# Side-chain swaps in a nanobody against an acetyltransferase

The target is an acetyltransferase, or possibly one domain of it. Its site is a surface of strands and loops where valines and glycines lie among polar and charged residues.

Target sequence: MQLVSDCSVGEGTRIWNFVNLYGCTIGRDCMVGCFTEIQKGVVIGDRTRVQSHSFICEMVEVGSDCFIAHGVMFINDVYPPQPDPADWKGTVVEDGVSIGSNATILPVRIGKGAIVGAGAVVTKDVPPGAVVAGNPARVLRYRQ

Starting nanobody: EVQLVESGGGLVQAGGSLRLSCVASGINIEGQHLAWYRQPPGNERDWVATIGQITILYADSVKGRFTVSRDNAKNTLYLQMNSLEPEDTATYYCWDLYRDIWGQGTLVTVSS

All structures and changes in binding described here come from computation, not measurement. Numbering is sequential along each chain and follows no antibody scheme. Residues belong to the nanobody unless marked as the target's.

In the starting model, CDR2 residues Gln53, Ile54 and Thr55 hydrogen-bond through their backbones to target Glu61, which His33 of CDR1 also reaches. Framework Tyr37 and Trp47 meet target Ser8, while Tyr98 of CDR3 bonds to target Lys40 and Glu58. Each step alters the baseline, the best design so far, and its swaps are carried forward only if they improve on it.

## Gly52→Arg + Leu97→Glu

Gly52→Arg + Leu97→Glu is expected to weaken binding greatly. In the baseline, Gly52 of CDR2 grazes target Glu61 and Leu97 of CDR3 rests on target Gly41. The variant has no reliable pose, so crowding by arginine and the cost of burying glutamate are only possible explanations.

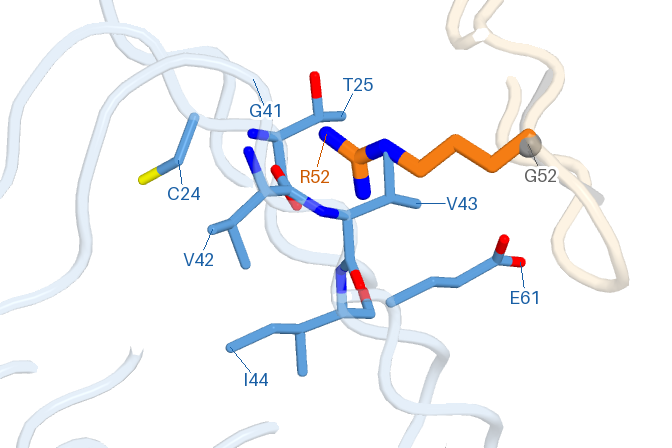
Gly52→Arg laid onto the baseline pose near target Val43 and Glu61, with the old side chain gray, the new one orange and target residues blue. These views use one predicted model apiece and draw its polar contacts as dashes; the text goes by what most predictions agree on, which may be fewer bonds.

## His33→Ile

As for His33→Ile, the nanobody ends up with weaker predicted binding. Histidine hydrogen-bonds to target Glu61 and the backbone of target Gly41. Isoleucine can form neither bond and retains only the packing against target Val43, while Thr50 loses its bond to target Thr25.

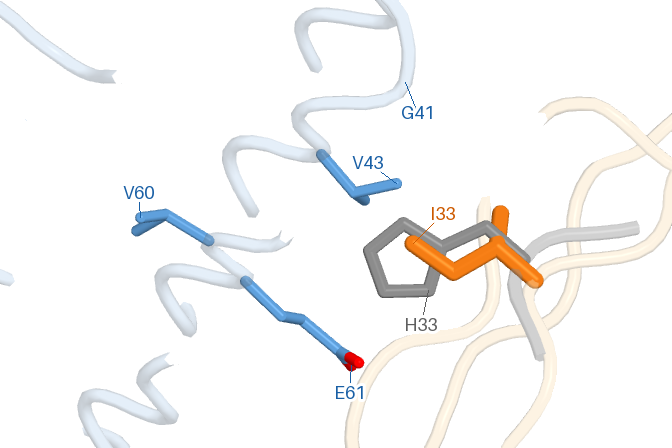
His33→Ile beside target Gly41, Val43 and Glu61.

## Leu57→Phe

If Leu57→Phe is tested, it should come out far behind the baseline. This CDR2 leucine lies against target Thr25 and Gly27, and with phenylalanine the nanobody cannot be placed with confidence. A larger, rigid ring may not fit so close to the target's backbone.

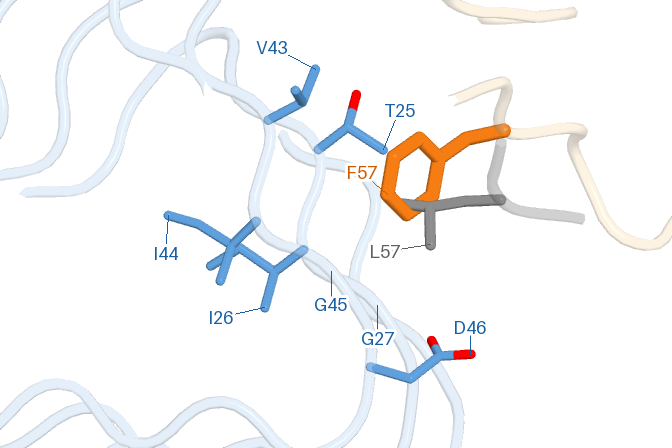
Leu57→Phe near target Thr25, Gly27 and Val43.

## Asn28→Asp

Asn28→Asp is expected to leave binding essentially as is, so Asn28 stays. Neither residue makes lasting contact with the target from this CDR1 position, which probably explains why the added charge matters little.

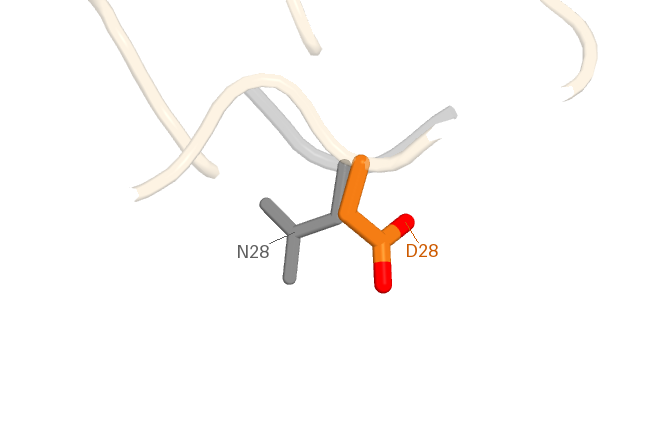
Asn28→Asp, with no target residue close enough to draw.

## His33→Leu

With His33→Leu, the modelled nanobody binds about as well as before, and His33 is retained. Leucine gives up histidine's hydrogen bonds but packs against target Gly41 and Val43. Tyr37 and Thr50 also lose bonds, while Thr55, Leu57 and Leu97 gain packing. That packing may supply the compensation missing with isoleucine, which branches nearer the backbone.

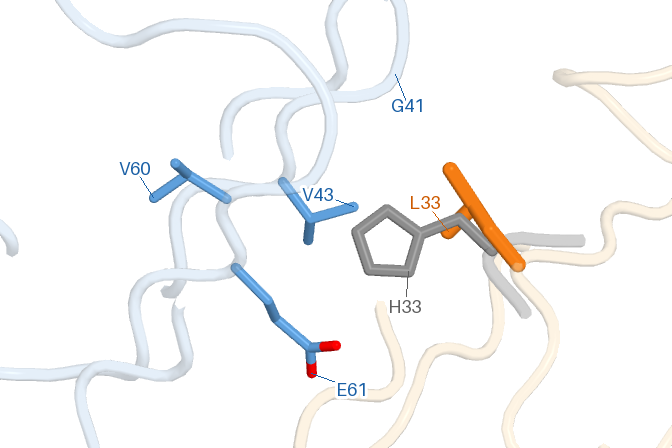
His33→Leu beside target Gly41, Val43 and Glu61.

## Thr55→Ser + Leu97→Tyr

If tested, Thr55→Ser + Leu97→Tyr should fall behind the baseline. Serine keeps the bonds to target Glu61 but, lacking threonine's methyl group, loses contact with target Val43. Tyrosine sits on target Gly41 as leucine does. Tyr37, Thr50 and Tyr98 lose hydrogen bonds, although Asp60 newly bonds to target Glu11. Either swap could be responsible.

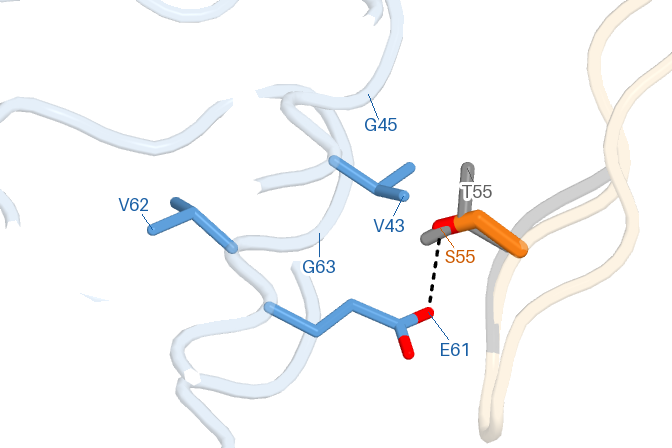
Thr55→Ser with target Val43, Glu61 and Val62.

## Thr50→Tyr + Asp100→Arg

Thr50→Tyr + Asp100→Arg is predicted to weaken binding sharply. Thr50 of CDR2 both bonds to and packs against target Thr25, whereas Asp100 of CDR3 has no steady partner. No dependable pose emerges. Tyrosine may be too large for threonine's place, but this step does not separate the swaps.

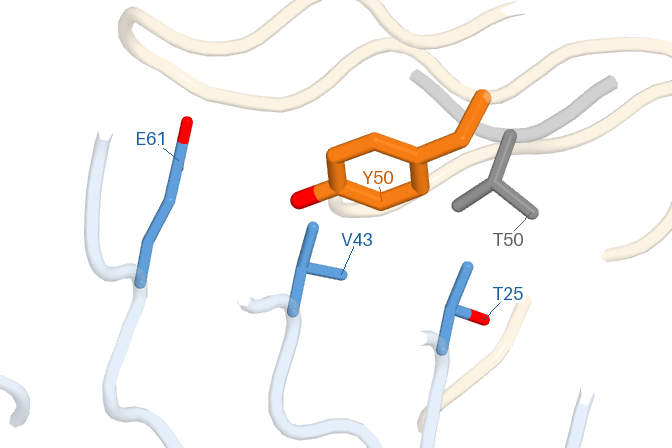
Thr50→Tyr near target Thr25, Val43 and Glu61.

## His33→Lys + Leu57→Lys

As for His33→Lys + Leu57→Lys, predicted binding ends up much worse. Long, charged side chains replace residues that pack against target Val43 and Thr25, and the model finds no convincing arrangement. The nearby negative charge of target Glu61 is apparently not enough to accommodate the pair.

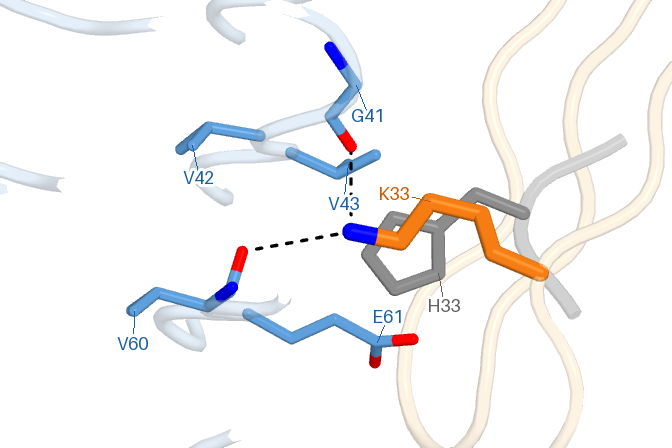
His33→Lys near target Gly41, Val43 and Glu61.

## Gly52→His + Asp100→Glu

In a test, Gly52→His + Asp100→Glu should trail the baseline by a wide margin. The variant's placement is uncertain, leaving no contacts to compare. Because Asp100 has no stable contact and glutamate preserves its charge, the likelier cause is a ring crowding the space beside target Glu61.

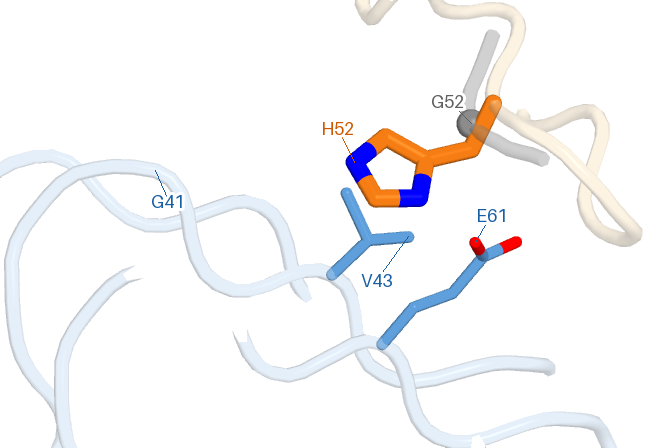
Gly52→His near target Gly41, Val43 and Glu61.

## Ile54→Val

Ile54→Val is expected to weaken binding. Valine keeps the backbone bond to target Glu61 and the packing against target Glu61 and Val92, but no longer reaches target Glu94. His33 also loses its bond to target Glu61. Isoleucine's extra carbon seems to provide reach that new packing by Thr55 and Leu57 does not replace.

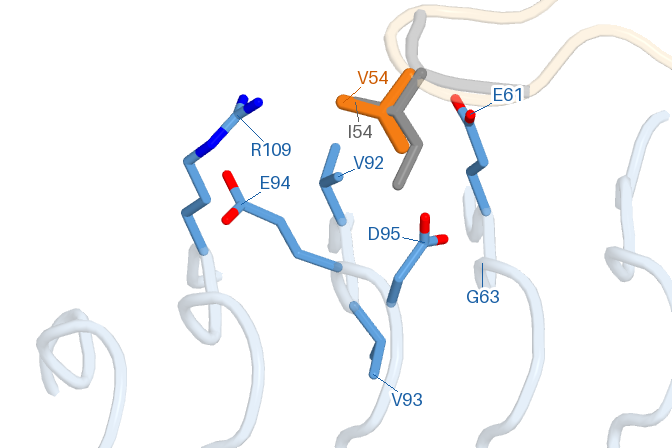
Ile54→Val with target Glu61, Val92 and Glu94.

## Thr50→Gln + Ile54→Asn

With Thr50→Gln + Ile54→Asn, the nanobody ends up binding far worse in the model. Glutamine leaves target Thr25, and asparagine exchanges packing against target Glu61 and Glu94 for a bond to target Arg109. The pose shifts and His33 loses its hydrogen bonds, suggesting that the new polar contact cannot make up for the disturbed fit.

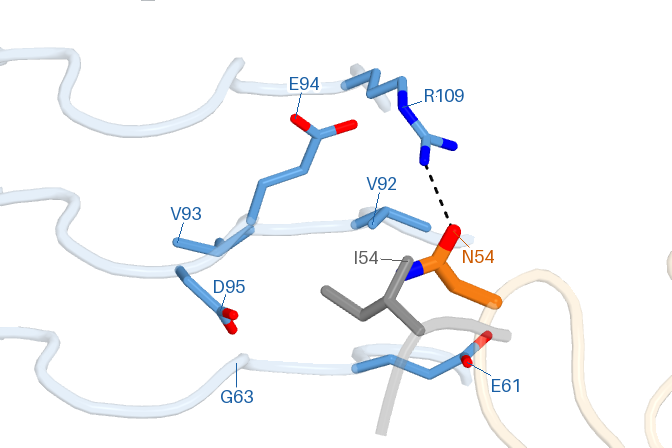
Ile54→Asn among target Glu61, Val92, Glu94 and Arg109.

## Gly52→Lys + Ile54→Leu

If Gly52→Lys + Ile54→Leu is tested, it should land far below the baseline. Both positions adjoin target Glu61 beforehand, and no trustworthy pose remains afterwards. Leucine's different branching may contribute, but the resemblance to the arginine and histidine variants points to bulk at position 52.

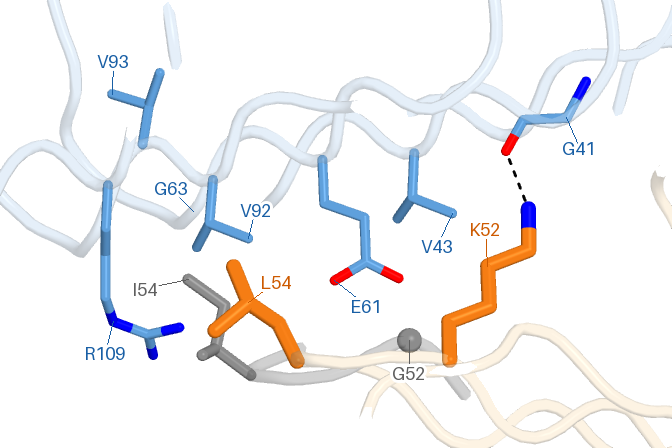
Gly52→Lys + Ile54→Leu near target Val43, Glu61 and Val92.

## Thr55→Asn

Thr55→Asn is expected to improve binding, and it enters the baseline. Asparagine preserves threonine's contacts with target Val43 and Glu61 and adds a hydrogen bond to the backbone of target Val62. Thr50 also gains packing against target Val43. The longer amide side chain plausibly helps by reaching the target strand without sacrificing existing contacts.

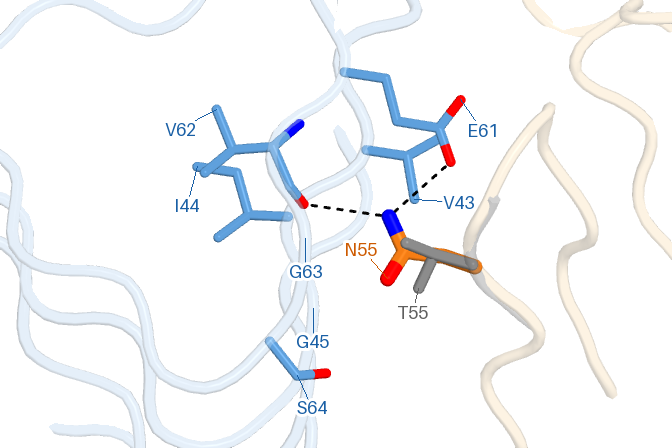
Thr55→Asn with target Val43, Glu61 and Val62.

## Gly52→Ala + Gln53→Asn

As for Gly52→Ala + Gln53→Asn, computed binding stays about the same, and the pair is not adopted. Alanine packs against target Val43 and Glu61, where glycine makes almost no contact. Asparagine keeps the backbone bond and adds a side-chain bond to target Glu61, along with packing against target Val92. His33 loses its bond to target Glu61, which may offset these gains.

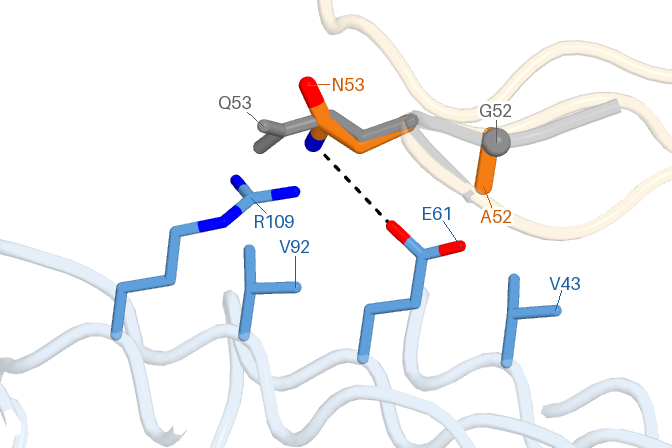
Gly52→Ala + Gln53→Asn with target Val43, Glu61 and Val92.

## Gly52→Ala + Asp100→Arg

If tested, Gly52→Ala + Asp100→Arg should come out ahead of the baseline, and both swaps are carried forward. Alanine again meets target Val43 and Glu61, while His33 loses contact with the latter. Arginine replaces an unpartnered aspartate and forms a salt bridge with target Asp6.

The salt bridge is a plausible source of the gain, although neither swap is tried alone. Its presence here also suggests that tyrosine is the liability in Thr50→Tyr + Asp100→Arg.

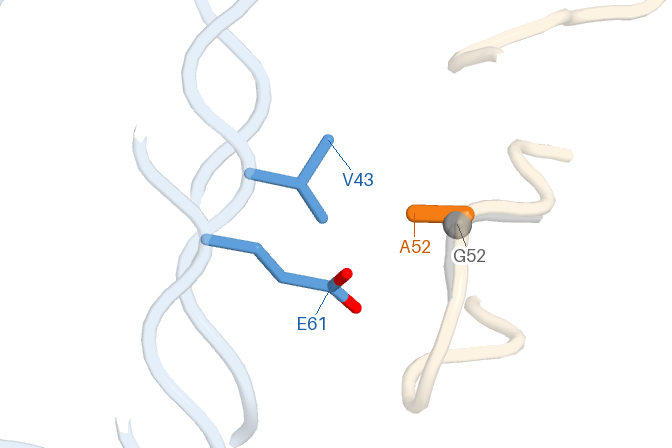
Gly52→Ala beside target Val43 and Glu61.

## Gln53→Thr + Leu97→Tyr

Gln53→Thr + Leu97→Tyr is expected to weaken binding severely. Both residues keep their predecessors' contacts and add hydrogen bonds, threonine to target Glu61 and tyrosine to target Thr25. However, Tyr98 loses its bond to target Glu58, Thr50 leaves target Val43, and Arg100 approaches the like charge of target Lys40. These indirect costs may outweigh the new bonds.

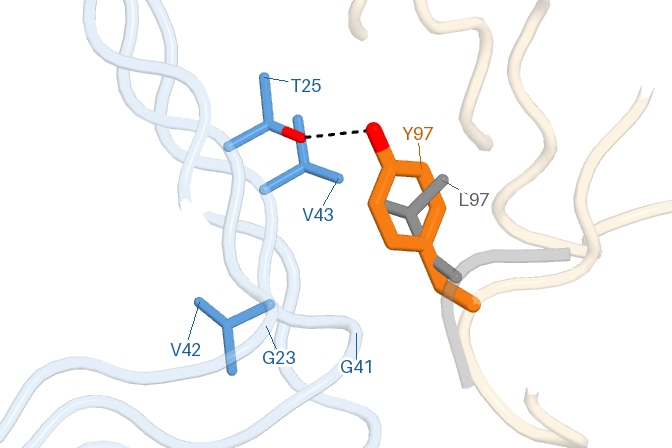
Leu97→Tyr near target Thr25, Gly41 and Val43.

## Leu97→Ile

With Leu97→Ile, predicted binding ends up worse. Leucine rests against target Gly41, whereas isoleucine only brushes target Gly23 and Gly41. Neighbouring Tyr98 loses both its bond and its packing with target Glu58, so moving the branch point appears to unsettle this part of CDR3.

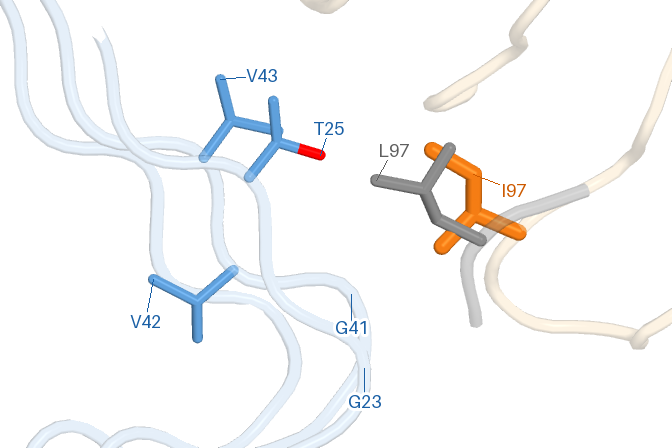
Leu97→Ile near target Gly23, Thr25 and Gly41.

## Thr50→Gln + Gln53→His

If Thr50→Gln + Gln53→His is tested, it should come out far behind the baseline. Gln50 keeps the bond to target Thr25 but loses threonine's packing against target Thr25 and Val43. His53 retains the backbone bond to target Glu61 and touches target Val92. His33 and Ala52 also part from target Val43, so poorer coverage of that valine may explain the decline.

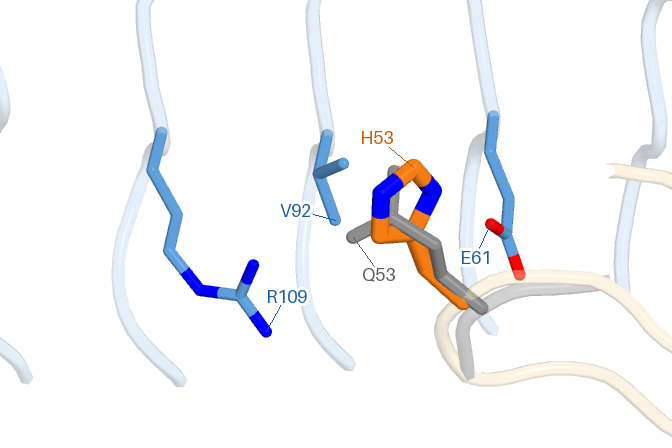
Gln53→His with target Glu61, Val92 and Arg109.

## Gly52→Ala + Thr55→Asn + Asp100→Arg

The best design overall carries these three swaps. It is predicted to bind far better than the starting nanobody, and its interface is modelled with confidence.

Final nanobody: EVQLVESGGGLVQAGGSLRLSCVASGINIEGQHLAWYRQPPGNERDWVATIAQINILYADSVKGRFTVSRDNAKNTLYLQMNSLEPEDTATYYCWDLYRRIWGQGTLVTVSS

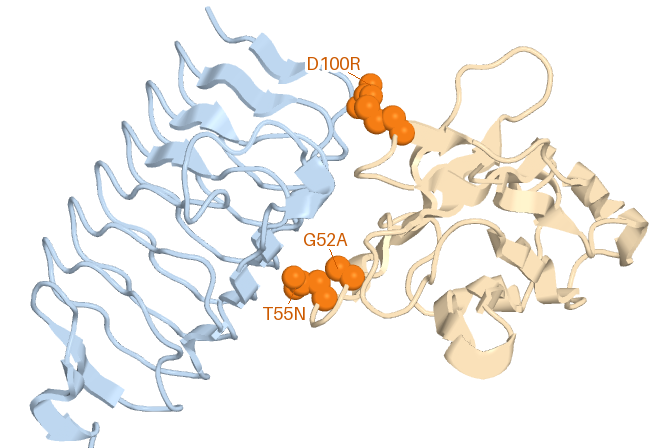
The whole final complex, with the target pale blue, the nanobody pale orange and the side chains of Ala52, Asn55 and Arg100 as orange spheres.

The predictions favor a CDR2 whose backbone at positions 53 to 55 holds target Glu61, with compact Thr50 and Ala52 against target Val43. They prefer isoleucine's reach at 54 and an amide at 55 that bonds to the backbone of target Val62. Leucines at 57 and 97 suit target Gly27 and Gly41, respectively. Tyr98 supplies a hydrogen bond to target Glu58, and a positive side chain at 100 complements target Asp6. Position 33 accepts histidine or leucine, while Tyr37 and Trp47, which like Tyr98 are never varied, provide framework contacts.

The predictions disfavor isoleucine at 33 or 97, valine at 54 and phenylalanine at 57. Paired swaps also argue against large residues at 50 or 52 and tyrosine at 97. On this target, an added hydrogen bond appears useful chiefly when the surrounding packing survives.